The starting design was an 84-residue helical minibinder, modelled against a largely helical surface of the ribosomal processing cysteine protease Prp from an Oscillospiraceae bacterium. All structures and binding effects described here were predicted by computation, and none was measured in a laboratory.

Target sequence: MTKVVFFADSDSRICGFEISGHSTEAEKDAEGKIVCSAVSSAAYMTANTVSDIIGDEINSEVLDGYMRIIVKHPSEASQKVLEGFKLHISELSKQYQTRITTLTEV

Starting binder sequence: SSTQEFFLRALAEFARVIREHPDDPEVQLEAFERMLEEARSEREAIFVYEAALANVLPNPGLSIEQKLELMDAMREALERARAQ

Structure prediction before any mutation:
Amino acid sequence: MTKVVFFADSDSRICGFEISGHSTEAEKDAEGKIVCSAVSSAAYMTANTVSDIIGDEINSEVLDGYMRIIVKHPSEASQKVLEGFKLHISELSKQYQTRITTLTEV
Amino acid sequence: SSTQEFFLRALAEFARVIREHPDDPEVQLEAFERMLEEARSEREAIFVYEAALANVLPNPGLSIEQKLELMDAMREALERARAQ
């Protein structure tokens, strides 16, 4: 089970996310391995897009089966990329029902 | 920068290949291998790998078994490229 937490600021704009339980070694079956890799790769692509393409400053903490990304002062472009990541996770949850738990923290 | 332009090209190529060949894992793998060969640094190679996975694994045109085989093939190709 992969857990995805979206962080929102006081204006309800997404400013980061946290992922846990997305290690492929924690999943025993084929679908679970795919979901873990799909969430992990999308998260890394999102973080690298924010930092390397848009150029916004991020704070990151990455451990085995854990990733936390905070965009310190998200530009409009980074906010849209983060919303795109949230949408992507929502679509994965529809495709791989019961594999992903999401929530938003303010 | 030329690295940023490469990242954008890789994203566009994977989107195009999935759109045009959603049920063909070999064409998708071939696109990955082409972009991987164009990568000029370990950072570019790793980005190509993560971007390819992010596009391929949600693709409903592939079966679970096809996705697993593709994951393994992409990982092996990345490992070969990094060893050079």

The binder's third helix ran through the middle of the site. Its Arg43 formed a salt bridge with target Asp52, while Phe47, Glu50, Leu53 and Ala54 lined the target helix from Ser41 to Asn48. At one end, the binder's first helix covered target Met45 and Ile53. At the other, binder Leu57 and the fourth helix surrounded target Ile34, and binder Pro58 lay against target His88 and Leu92. All replacements below were made in the binder.

## Candidate 1

Gln4Arg + Glu50Asn raised predicted affinity sharply over the starting design and became the running best. Arg4 kept the glutamine's packing and hydrogen bond to the backbone at target Ile53. Asn50 touched target Ser41 as well as Tyr44, the glutamate's partner, while binder Lys67 lost its hydrogen bond to target Gln95. A short neutral amide may suit this uncharged patch better than a carboxylate, but neither replacement was tested alone.

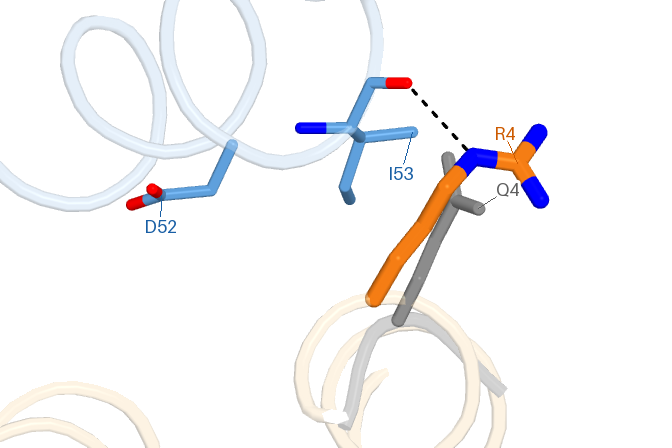
Gln4Arg is shown beside target Asp52 and Ile53, with the old side chain in gray, the new one in orange and target residues in blue. Each close-up shows one of several predicted models, with close polar atoms joined by dashes; some don't hold up in repeat predictions, and the text doesn't count them.

## Candidate 2

Arg4Gln + Asn50Tyr was computed to be strongly unfavorable relative to the running best. The restored glutamine still touched target Ile53, but its hydrogen bond shifted to the backbone of Asp52. Tyr50 retained target Ser41 and Tyr44, and binder Ile64 gained contact with target Ala30. The cost could have come from losing the arginine, introducing a bulky ring, or both.

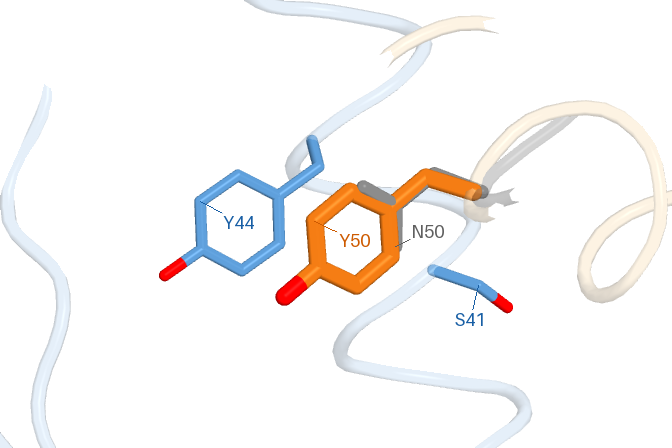
Asn50Tyr is shown with target Ser41 and Tyr44.

## Candidate 3

With Leu8Phe, in the first helix, predicted affinity fell steeply. Both side chains rested against target Ile53, so the contacts did not explain the drop. A rigid aromatic ring may have fitted the space poorly.

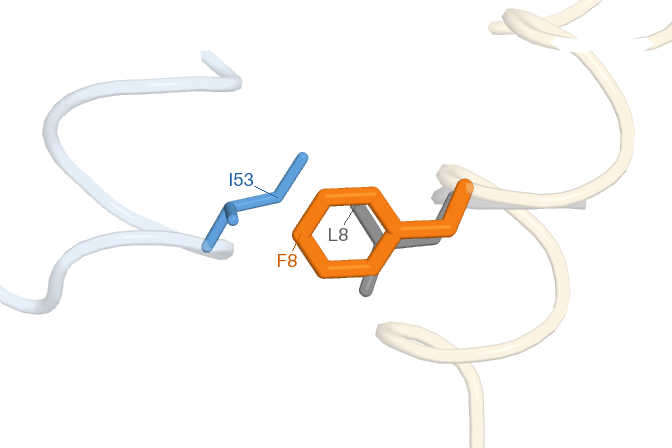
Leu8Phe is shown next to target Ile53.

## Candidate 4

Leu53Ser made the design much less likely to bind, by the model. The leucine had leaned on target Ser41 from the third helix, and the serine variant could not be placed reliably on the target. Serine offers less nonpolar surface and favors helices less, either of which might have mattered.

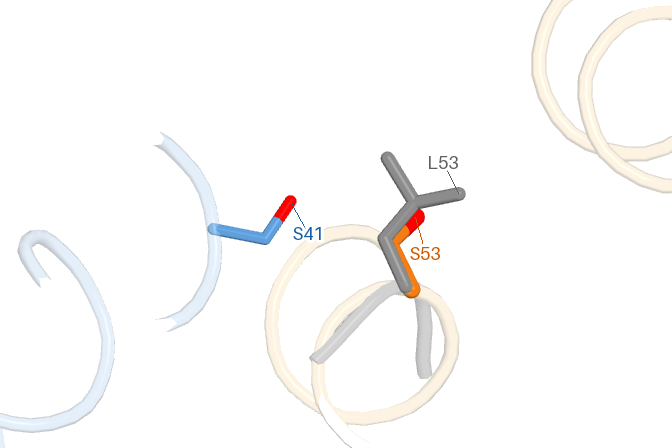
Leu53Ser is shown with target Ser41.

## Candidate 5

Val56Ala left predicted affinity about the same and was not kept. Neither residue at this third-helix position touched the target consistently. Binder Leu53 lost its contact with target Ser41, suggesting that this contact alone did not account for the previous result.

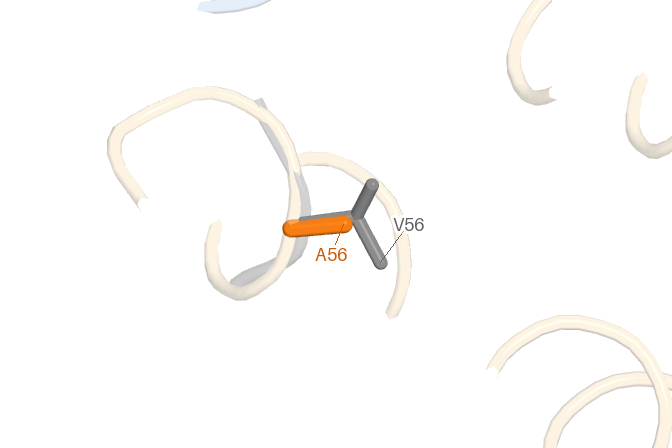
Val56Ala is shown with no target residue close enough to draw.

## Candidate 6

The predicted effect of Ala51Leu, also in the third helix, was strongly negative. Leucine met target Met45, as alanine had, and binder Ile46 gained contact with target Tyr44. The larger side chain reached no new partner and may have crowded a space that a methyl group already filled.

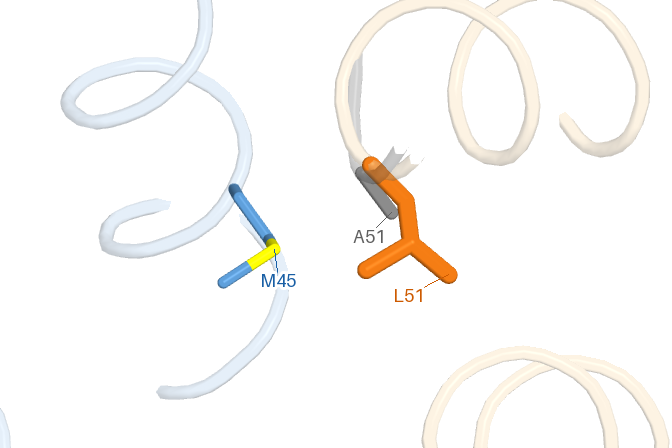
Ala51Leu is shown beside target Met45.

## Candidate 7

Ala54Leu, at the center of the interface, was computed to be highly unfavorable. Alanine had nestled against target Ser41, Ala42 and Met45, with a hydrogen bond from its backbone to Ser41. Leucine reached target His88 but lost Ser41 altogether. Binder Pro58 also lost its hydrogen bond to target Gln95, and binder Met71 left target Ile34 and Ser37. The added bulk probably pushed the surfaces out of register.

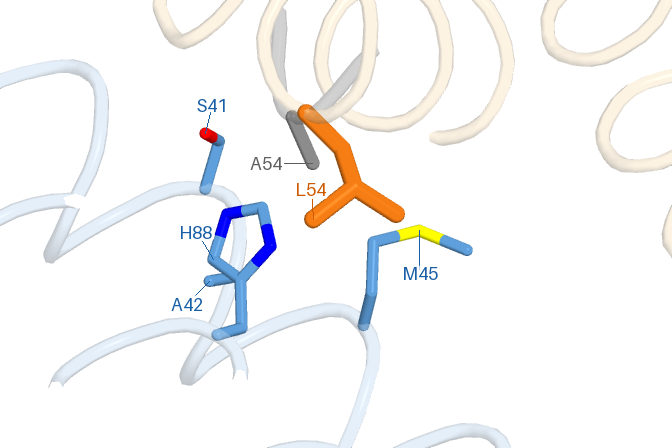
Ala54Leu is shown among target Ser41, Ala42, Met45 and His88.

## Candidate 8

Predicted affinity fell far below the running best with Leu57Thr + Lys67Ala. Leu57 had covered target Ile34, Ser37 and Ala38, while Lys67 had lain along target Ile34 and hydrogen-bonded to Tyr96. No dependable bound arrangement emerged for the variant. Shortening both side chains plausibly uncovered this patch, although their contributions could not be separated.

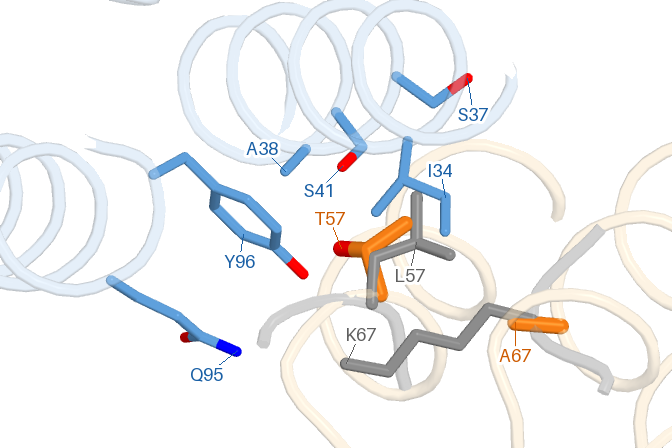
Leu57Thr + Lys67Ala is shown with target Ile34, Ser37, Ala38, Ser41, Gln95 and Tyr96.

## Candidate 9

Ile46Arg had a positive predicted effect and was carried into the running best. Neither side chain made lasting contact with the target from this third-helix position, so the contacts left the gain unexplained. A charged residue may simply have suited the location better than a hydrophobic one.

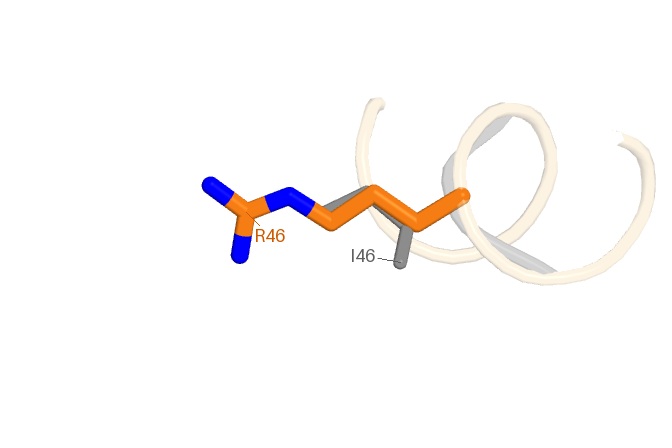
Ile46Arg is shown without target residues, none being near enough.

## Candidate 10

Glu37Ala was computed to be essentially neutral, and the running best stood. This second-helix position did not engage the target steadily before or after, consistent with its charge mattering little to the interface.

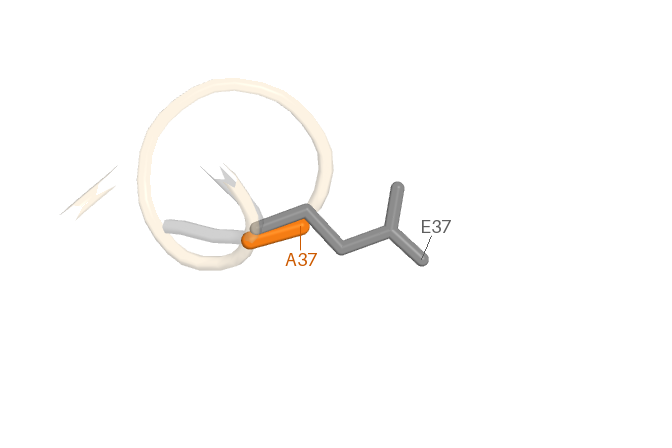
Glu37Ala is shown with no target residue in drawing range.

## Candidate 11

By the model, Leu68Phe was far less likely to bind. The leucine had sat against target Ala30 and Ile34 from the fourth helix, whereas the variant's placement on the target was uncertain. Hydrophobicity alone seemed insufficient here, perhaps because a flat ring could not reproduce the branched side chain's fit.

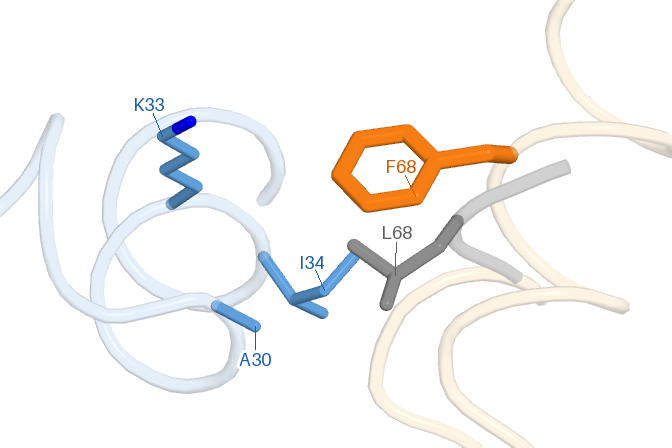
Leu68Phe is shown near target Ala30, Lys33 and Ile34.

## Candidate 12

Predicted affinity rose with Ala15Pro, which joined the running best. Neither residue had a persistent target partner, and the contacts offered no explanation. Proline usually disrupts or bends a helix, so a change in the first helix's shape was possible but not established.

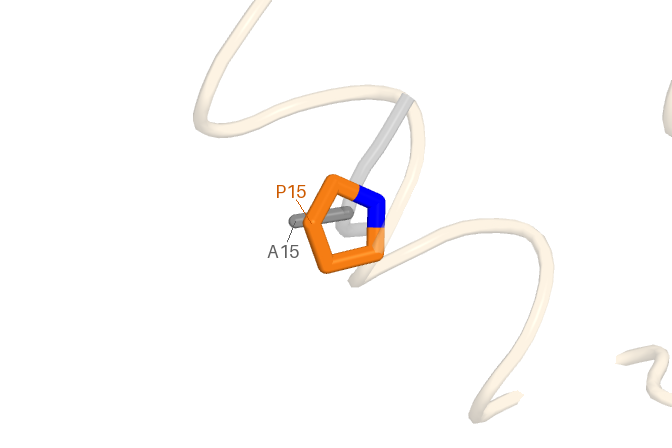
Ala15Pro is shown with no target residue near enough to include.

## Candidate 13

Leu57Tyr had a large negative predicted effect. Leucine had fitted against target Ile34, Ser37 and Ala38, with its backbone hydrogen-bonded to target Tyr96. With tyrosine, the complex could not be modelled with confidence, possibly because the ring was too large for this site.

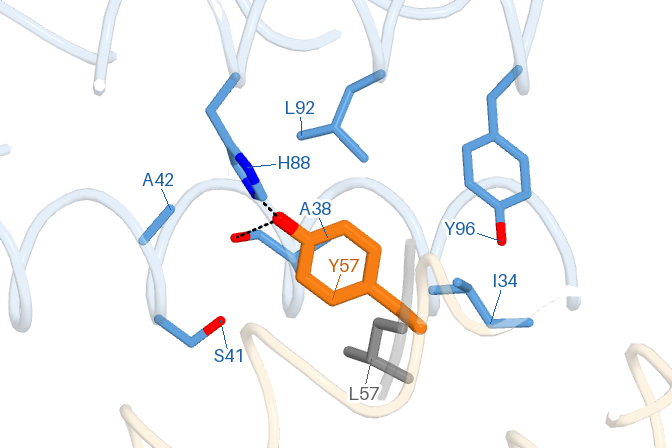
Leu57Tyr is shown with target Ile34, Ala38, Ser41, Ala42, His88, Leu92 and Tyr96.

## Candidate 14

Lys67Arg, in the fourth helix, produced no clear change in predicted affinity and was not adopted. Arginine kept the hydrogen bond to target Tyr96 and added one to Gln95, but gave up contact with Ile34. Binder Ile64 also shifted from target Ile34 to Tyr96. The polar gain may have been offset by lost nonpolar packing.

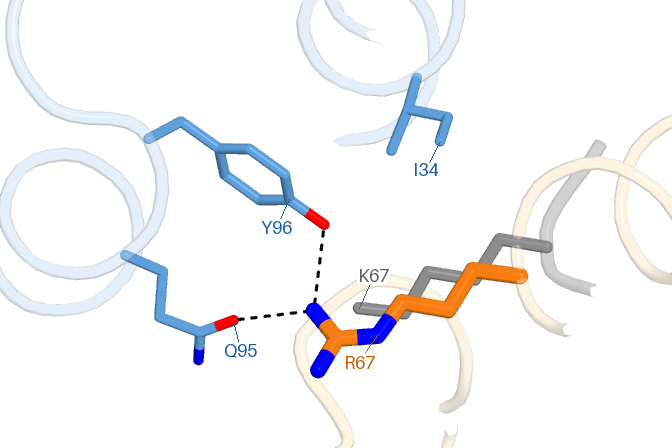
Lys67Arg is shown beside target Ile34, Gln95 and Tyr96.

## Candidate 15

Leu8Met was about as likely to bind as the running best, by the model, so leucine stayed. Methionine preserved the contact with target Ile53, which binder Leu11 now also touched. Together with Leu8Phe, this suggested that the position accepted a flexible nonpolar chain more readily than a ring.

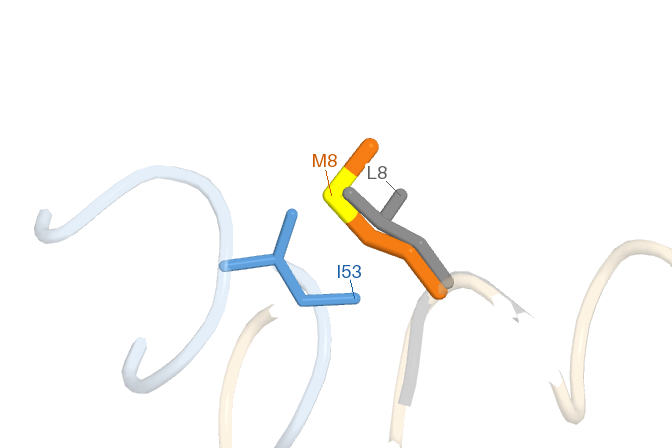
Leu8Met is shown against target Ile53.

## Candidate 16

Leu57Phe was computed to be strongly unfavorable. Phenylalanine retained leucine's contacts with target Ile34, Ser37 and Ala38 and the backbone hydrogen bond to Tyr96. However, binder Leu53 lost target Ser41, and binder Met71 lost target Lys33 and Ile34. The ring may have displaced its neighbors, which would also implicate bulk, rather than just the hydroxyl, in the tyrosine result.

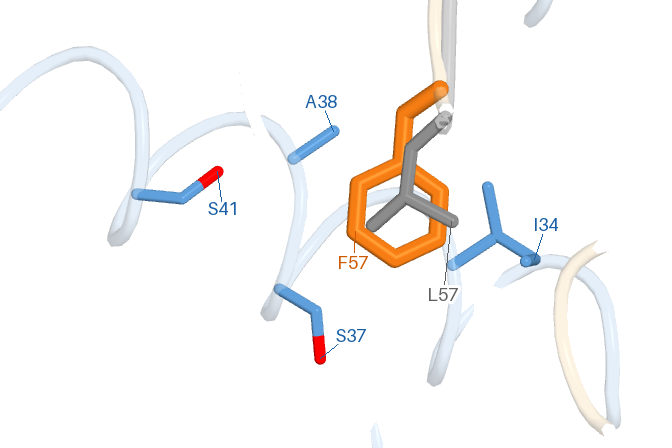
Leu57Phe is shown with target Ile34, Ser37, Ala38 and Ser41.

## Final design and target preferences

The overall best was candidate 12, carrying Gln4Arg + Ala15Pro + Ile46Arg + Glu50Asn. By the model, it was far more likely to bind than the starting design, and its interface was predicted with confidence.

Final binder sequence: SSTREFFLRALAEFPRVIREHPDDPEVQLEAFERMLEEARSEREARFVYNAALANVLPNPGLSIEQKLELMDAMREALERARAQ

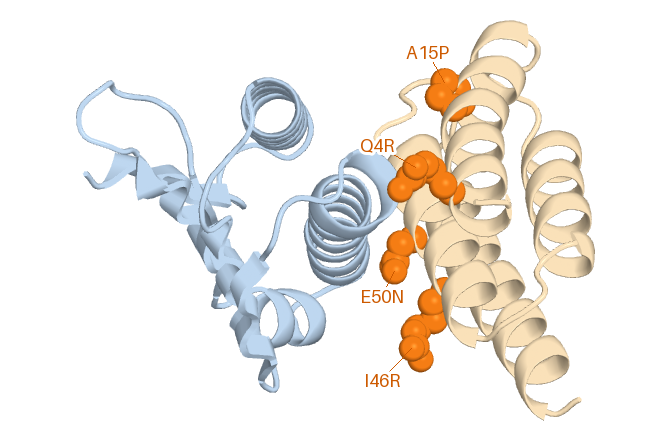
The whole final complex is shown with the target in pale blue, the binder in pale orange and side chains that differ from the start as orange spheres.

The predictions favored a close-fitting, largely nonpolar interface. It used alanines at binder positions 51 and 54 opposite target Met45, leucine at 53 beside target Ser41, and leucines at 57 and 68 around target Ile34. Binder position 8 accepted leucine or methionine against target Ile53, and position 67 accepted lysine or arginine as a hydrogen-bond donor to target Tyr96. Binder Phe7, Leu11, Arg43, Phe47, Pro58, Ile64 and Met71 also lined the interface but were never varied.

Predicted gains came from binder Arg4 and Asn50 as a pair, and from Arg46 and Pro15 outside the steady contacts. The predictions argued against aromatic rings at binder positions 8, 57 and 68, against enlarging either central alanine to leucine, against serine at 53, and against shortening Leu57 and Lys67 together.